# Mutating a minibinder against a DUF6265 family protein

A loop phenylalanine with an aspartate beside it marks the binding site on the target, a DUF6265 family protein from Flavobacteriaceae. An 81-residue helical minibinder covers this ring and the nearby strands.

Target sequence: MKRYYGRNFLHSKIRAALTFSIVLLLFSCGNSFTRKSNEDHAVSFDWIMGSWIRTNDTSNNQTFETWKKKSSGEYTGFGYTLNSGDTIFQENLRIFNNDISWNLEVTGEDGAPALFPILDFSSEKFTAVNKENDFPKKIVYELRNSQLLATIADEETEIPFVFSKAATE

Starting binder: MSIWAALMEVLTDEIPEEVGRLMKEAKENGNVKEWIEIIEYAIERLKKMLEDPSYSPEEKKQIRRMIRRLRKRLEKLKKQL

Structure prediction before any mutation:
Amino acid sequence: MKRYYGRNFLHSKIRAALTFSIVLLLFSCGNSFTRKSNEDHAVSFDWIMGSWIRTNDTSNNQTFETWKKKSSGEYTGFGYTLNSGDTIFQENLRIFNNDISWNLEVTGEDGAPALFPILDFSSEKFTAVNKENDFPKKIVYELRNSQLLATIADEETEIPFVFSKAATE
Amino acid sequence: MSIWAALMEVLTDEIPEEVGRLMKEAKENGNVKEWIEIIEYAIERLKKMLEDPSYSPEEKKQIRRMIRRLRKRLEKLKKQL
């Protein structure tokens, strides 16, 4: 007697998402180091900006993520989930540069920020890692086929959030 | 994306709405004790799900993983008391 939405979807996603297809193409950008006037173009997360609607939600949930650029060194994001018109979950997100690296910061419902240094990035993808966090330990954002793919993971589990761009200006 | 987003992926039926309501109330208070109680509640609901034979072995494996993660978070919060 099966009445559970997310079980089949979660089961399928976890099995399908266990691929190690991370390509090490980041070194092809060696020539960009000689052009300081284009430094802002060489490191950009502008592709994440906009309003995004999750297409692979479970249950009766509808999940959204919005991103905007605050400055050349900072992007702000907001993730939230609706159920029957009510917000049941939300979190604040930041991509920012500090003295050490670019970072993804996630501030969850309990107000506890978690920092994920961005270890790898390319023109439309980044990988942020914090092995000291209980879950997730890794967060990957990628623009793929006009969809924003956000994947959260640890050693055992990978959970994909697939977003389509909202139809608006 | 946080452990809370992962929790919402694992919870089924009316449980996501119940947990979401509790979190909304606790957010207004910001109290560590309320967050501990929410995590304890979520763990008890996940344990009940493990008793339901309609879940597959793979689904129960993910439920057990979620319980383990929540227990780690619970111990971290209890140190703040």

All structures and outcomes here are computed predictions; no binding was measured. Mutations are always in the binder, and target residues are labelled as such.

## Trial 1: P16Q

P16, in helix 2, grazes target N61 and I88. What's the verdict on P16Q?

Prediction: Favourable; binding improves. Q16 rests against target I88 and hydrogen-bonds to target N61 and N83. Its amide, which proline lacks, probably suits this polar edge. P16Q is carried forward.

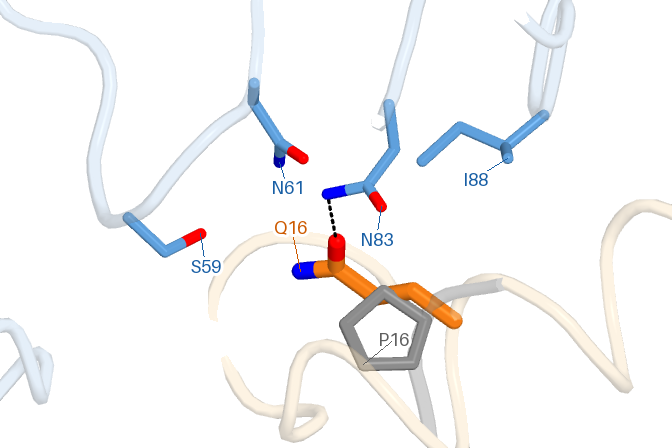
P16Q near target N61, N83 and I88, with the old side chain gray, the new one orange and target residues blue. Only one of the repeated predictions is pictured each time, with dashes for its possible hydrogen bonds; the text follows the consensus of the predictions, so the two can differ.

## Trial 2: A6V+K27Y+D52F+E58D

A6 (helix 1) touches target F135, and K27 (helix 2) forms a salt bridge with target E109. D52 (loop) and E58 (helix 4) make no lasting contact. Is this set harmful or helpful?

Prediction: Very harmful. V6 adds target I152 and I159, and Y27 reaches target Q90, but the salt bridge goes, as does I3's backbone hydrogen bond to target F135. No single mutation can be blamed.

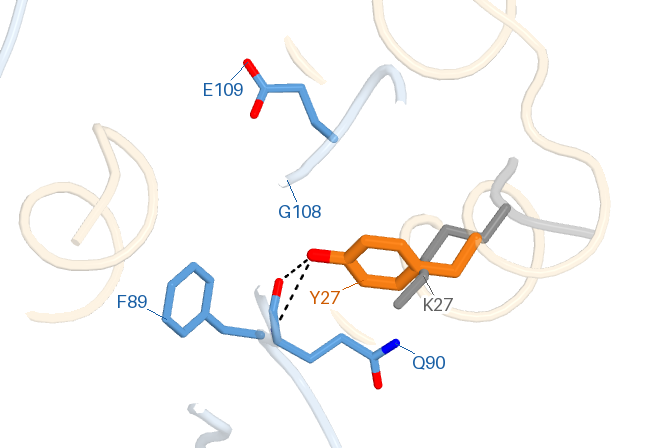
K27Y near target Q90 and E109.

## Trial 3: A5Q+E9R+K27I+S54I

In helix 1, A5 touches target F89 and E9 pairs with target R54. K27 pairs with target E109, while loop residue S54 has no regular partner. Does binding go up, down or stay flat?

Prediction: Sharply down. No reliable pose emerges. Repulsion between R9 and target R54 is one possible cause.

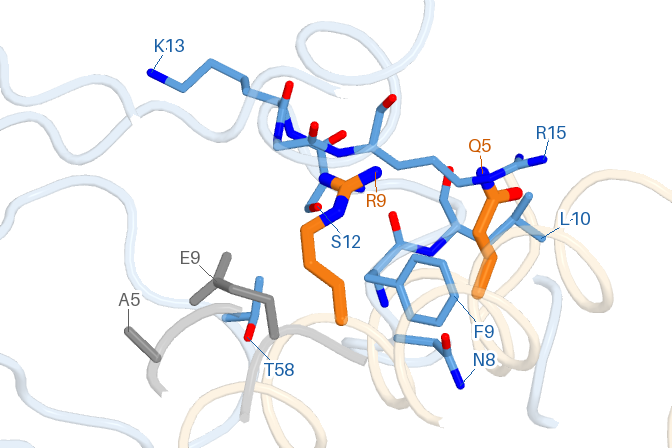
E9R and A5Q, laid onto the earlier design's pose, near target K13, R15 and T58.

## Trial 4: W4H

W4, in helix 1, lies against target F89 and D110. How does W4H fare?

Prediction: Unfavourably, with much weaker binding. H4 keeps target F89 and hydrogen-bonds to target E109, but the binder shifts and I3 loses its backbone bond. The larger indole probably helps seat helix 1.

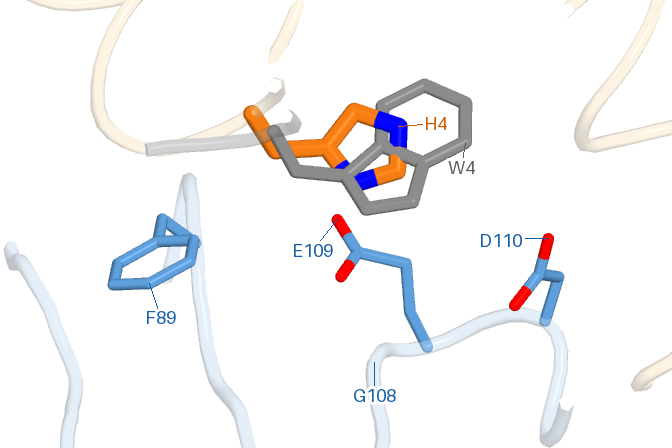
W4H near target F89, E109 and D110.

## Trial 5: R73G

R73, in helix 4, forms salt bridges with target D110 and D134. Does R73G help or harm the complex?

Prediction: Harmful. Glycine loses both bridges. K76 picks up target D134, but apparently cannot replace one positive side chain spanning two acidic loops.

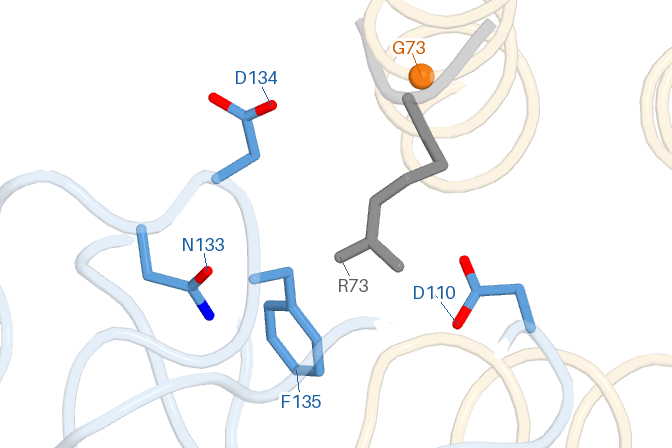
R73G near target D110 and D134.

## Trial 6: W4R

Arginine replaces the tryptophan resting on target F89 and D110. Is binding up, down or flat?

Prediction: Far down. The binder cannot be placed with confidence. Together with W4H, this suggests that a broad aromatic face matters more here than polar attraction to nearby acids.

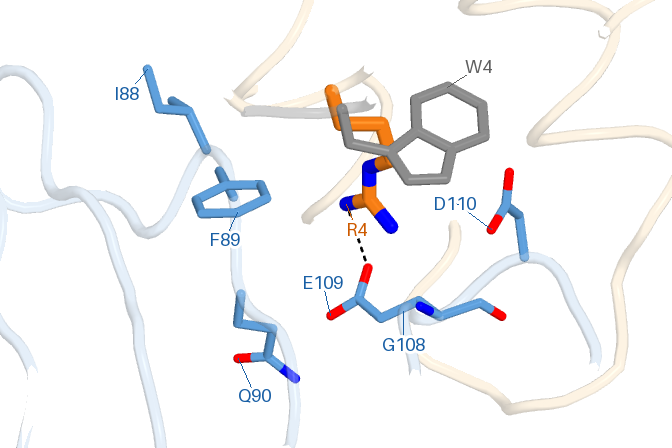
W4R near target F89, E109 and D110.

## Trial 7: M8V

M8, in helix 1, contacts target I88 and F89. What's the verdict on valine?

Prediction: Strongly unfavourable. V8 retains only target I88. Short and branched, valine probably lacks the necessary reach and suits a helix less well.

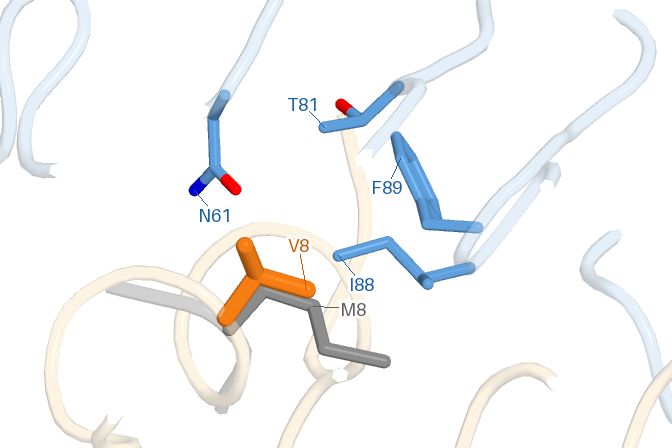
M8V near target I88 and F89.

## Trial 8: D13S+W35T+S54D+R65K

D13 (helix 2) hydrogen-bonds to target S59 and N83, W35 (helix 3) covers target E109 and D110, and R65 (helix 4) pairs with target E156. S54 has no stable contact. Are these mutations helpful or harmful?

Prediction: Harmful. The pose moves: S13 keeps only target N83, T35 just brushes target D110, and K65 trades the salt bridge for a hydrogen bond to target T157. Any of these changes could contribute.

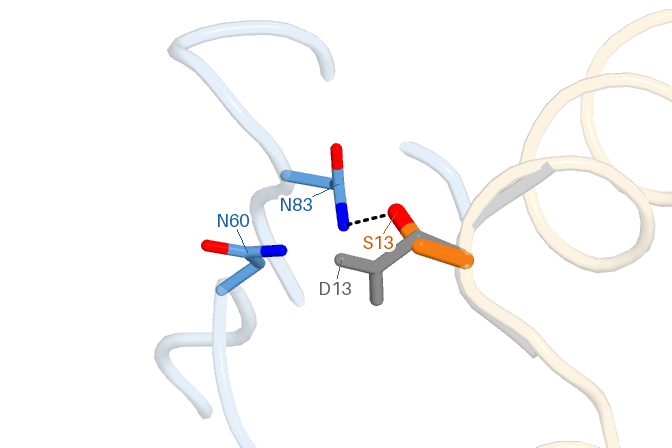
D13S near target N60 and N83, with the old binder laid onto the new pose.

## Trial 9: M1K

The N-terminal M1 touches target Y141, I152 and F161, and its backbone bonds to target E91. Does M1K move binding up, down or neither?

Prediction: Up. K1 forms salt bridges with target E65 and E91 while still touching target I152 and F161. Lysine seems to suit this mixed patch, offering both a hydrocarbon stem and a charged tip. M1K joins P16Q in the best design so far.

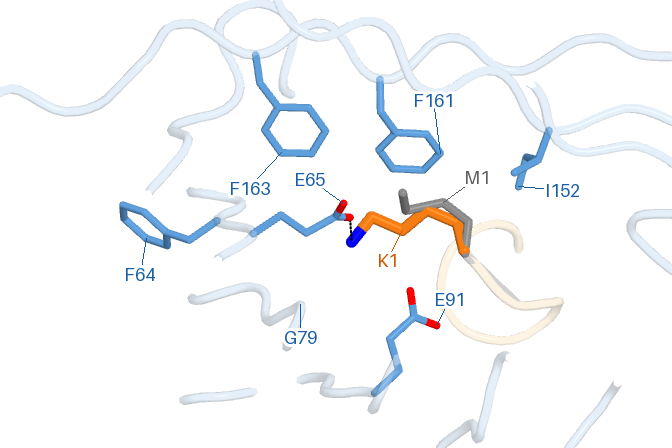
M1K near target E65, E91, I152 and F161.

## Trial 10: K1Y+Q16E+K27H+R69H

K1 bridges target E65 and E91, Q16 bonds to target N61 and N83, and K27 pairs with target E109. R69 (helix 4) contacts target F135, D154 and T157. What's the verdict on replacing all four?

Prediction: Unfavourable, with far weaker binding. The pose shifts. Y1 hydrogen-bonds to target E65 and E16 pairs with target K13, but the salt bridges from binder positions 1, 27 and 69 vanish, which may outweigh the gains.

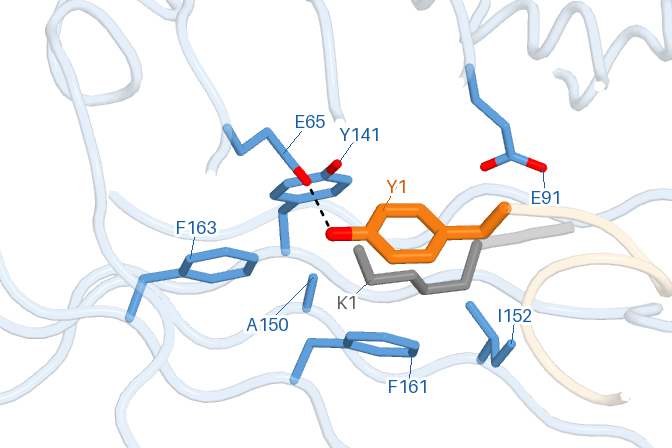
K1Y near target E65, E91 and Y141, with the old binder laid onto the new pose.

## Trial 11: K27F

K27 makes a salt bridge with target E109. Is phenylalanine harmful or helpful here?

Prediction: Harmful. F27 touches target E109 but cannot complement its charge, a likely cost. M8 and D13 also lose contacts.

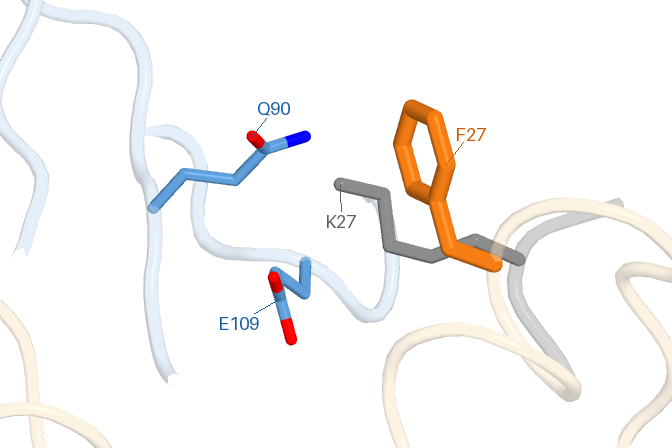
K27F near target Q90 and E109.

## Trial 12: R69Y

R69 lies on target F135, pairs with target D154 and hydrogen-bonds to target T157. Up, down or flat for R69Y?

Prediction: Flat; binding is about the same. Y69 keeps these partners, apparently making up for the charge with its ring and hydroxyl. The best design so far stands.

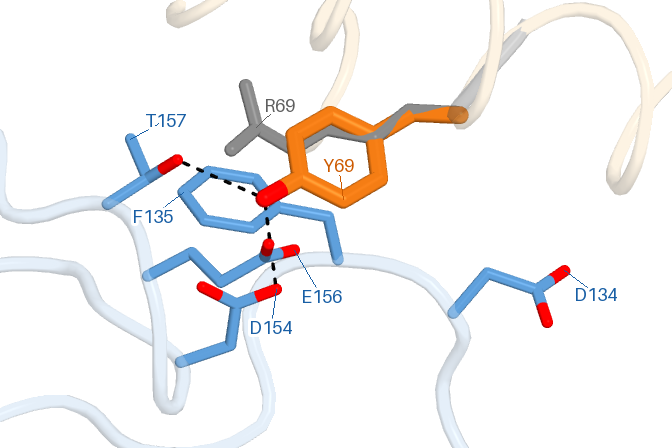
R69Y near target F135, D154 and T157.

## Trial 13: K1M+M8F+D13S+W35T

K1 bridges target E65 and E91, and M8 touches target I88 and F89. D13 bonds to target S59, N60 and N83, while W35 covers target E109 and D110. How does this combination fare?

Prediction: Unfavourably; binding weakens. F8 keeps both neighbours, but M1 lacks the salt bridges, and S13 and T35 scarcely reach the target. Undoing M1K probably contributes.

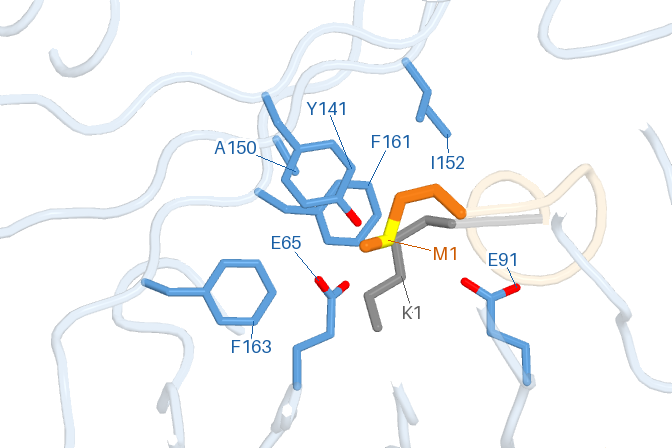
K1M near target E65, E91 and F161.

## Trial 14: M66V

M66, in helix 4, has no persistent target contact. Does M66V help or harm?

Prediction: Very harmful. V66 has none either, so its contacts don't explain the result. I3 loses its backbone bond and R73 its bridge to target D134, perhaps through altered packing within the binder.

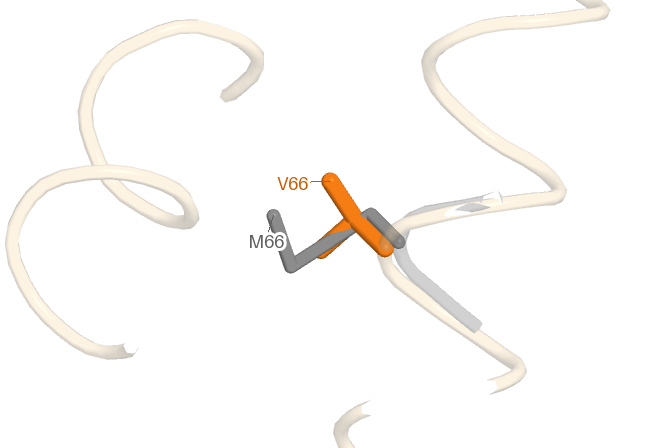
M66V, with no target residue close enough to draw.

## Trial 15: R69G

Glycine removes the side chain that meets target F135, D154 and T157. Is binding up, down or flat?

Prediction: Steeply down. G69 holds none of them, although R65 takes over target D154. Since tyrosine is tolerated, lost reach or helix stability is a likelier cause than lost charge.

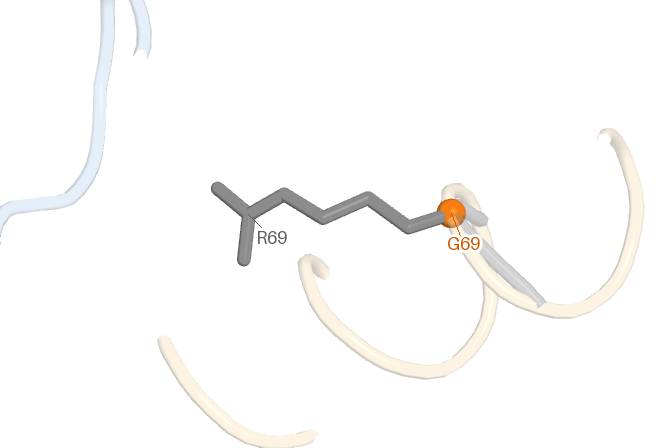
R69G, with the old binder laid onto the new pose and no target residue close enough to draw.

## Trial 16: D13E

D13 hydrogen-bonds to target S59, N60 and N83. What's the verdict on the longer glutamate?

Prediction: Neutral, with binding essentially unchanged. E13 bonds to target N60 and N83 and leans on the latter, which Q16 releases. The trade seems even, and the variant is set aside.

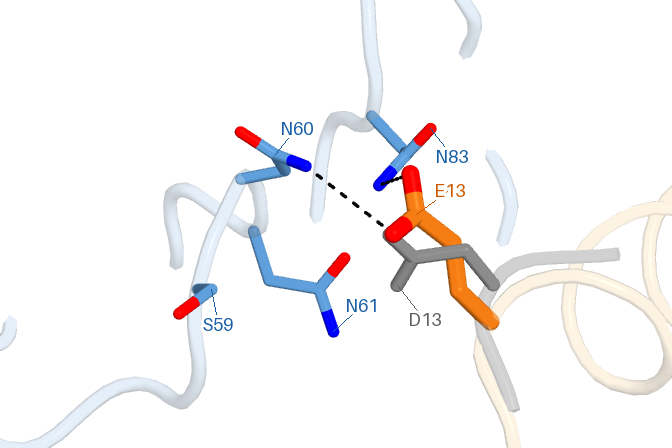
D13E near target S59, N60 and N83.

## Trial 17: D13E+G20A+R69Y+L77Y

D13 bonds to target S59, N60 and N83, and R69 meets target F135, D154 and T157. G20 (helix 2) skims target I88, as L77 (helix 4) does target D110. Is the set harmful or helpful?

Prediction: Helpful. A20 settles against target I88, and Y77 contacts and hydrogen-bonds to target D110. E13 holds target N83, and Y69 keeps arginine's partners. D13E and R69Y are each neutral alone, so G20A or L77Y may supply the gain, though neither is isolated. All four are kept.

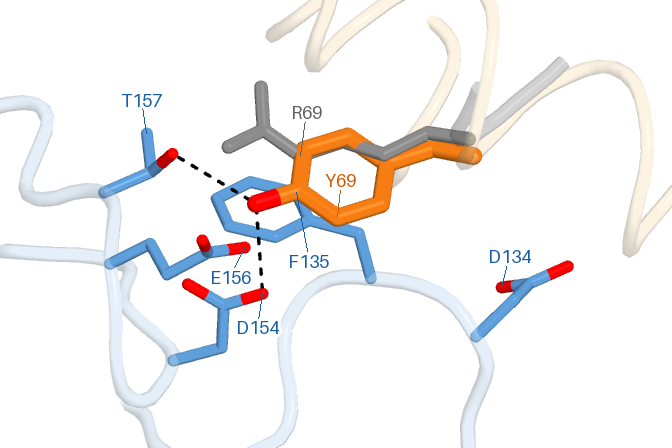
R69Y near target D134, F135, D154 and T157.

## The final design

The overall best is M1K+D13E+P16Q+G20A+R69Y+L77Y, predicted to bind far better than the start, with a confidently modelled interface.

Final binder: KSIWAALMEVLTEEIQEEVARLMKEAKENGNVKEWIEIIEYAIERLKKMLEDPSYSPEEKKQIRRMIRYLRKRLEKYKKQL

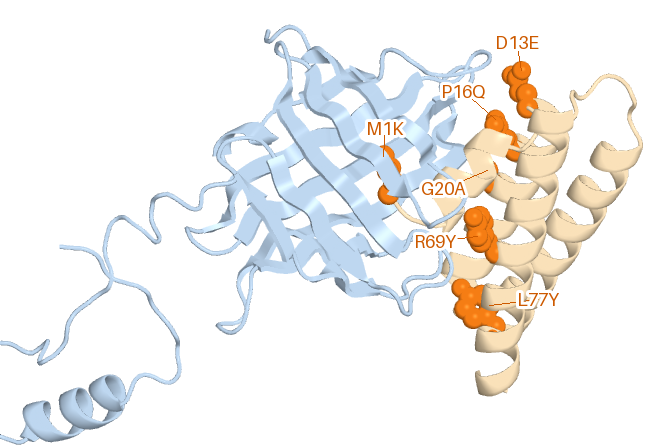
The final complex, with the target pale blue, the binder pale orange and side chains that differ from the start as orange spheres.

## What this target wants

The predictions favour a nonpolar centre on helix 1: a large aromatic W4 and a long M8 against target F89, with I3 and A6 on target F135.

Around it they favour complementary charges: K1 for target E65 and E91, K27 for target E109, and R73 for target D110 and D134. E9 pairs with target R54, though it is never tested alone.

Binder position 16 benefits from an amide near target N61. Position 69 takes arginine or tyrosine, each able to lie on target F135 while bonding to target D154 and T157. A20 and Y77 are supported only in combination.

The predictions argue against histidine or arginine at binder position 4, valine at 8, phenylalanine at 27 and glycine at 69 or 73. They also favour keeping M66, even though it has no steady hold on the target.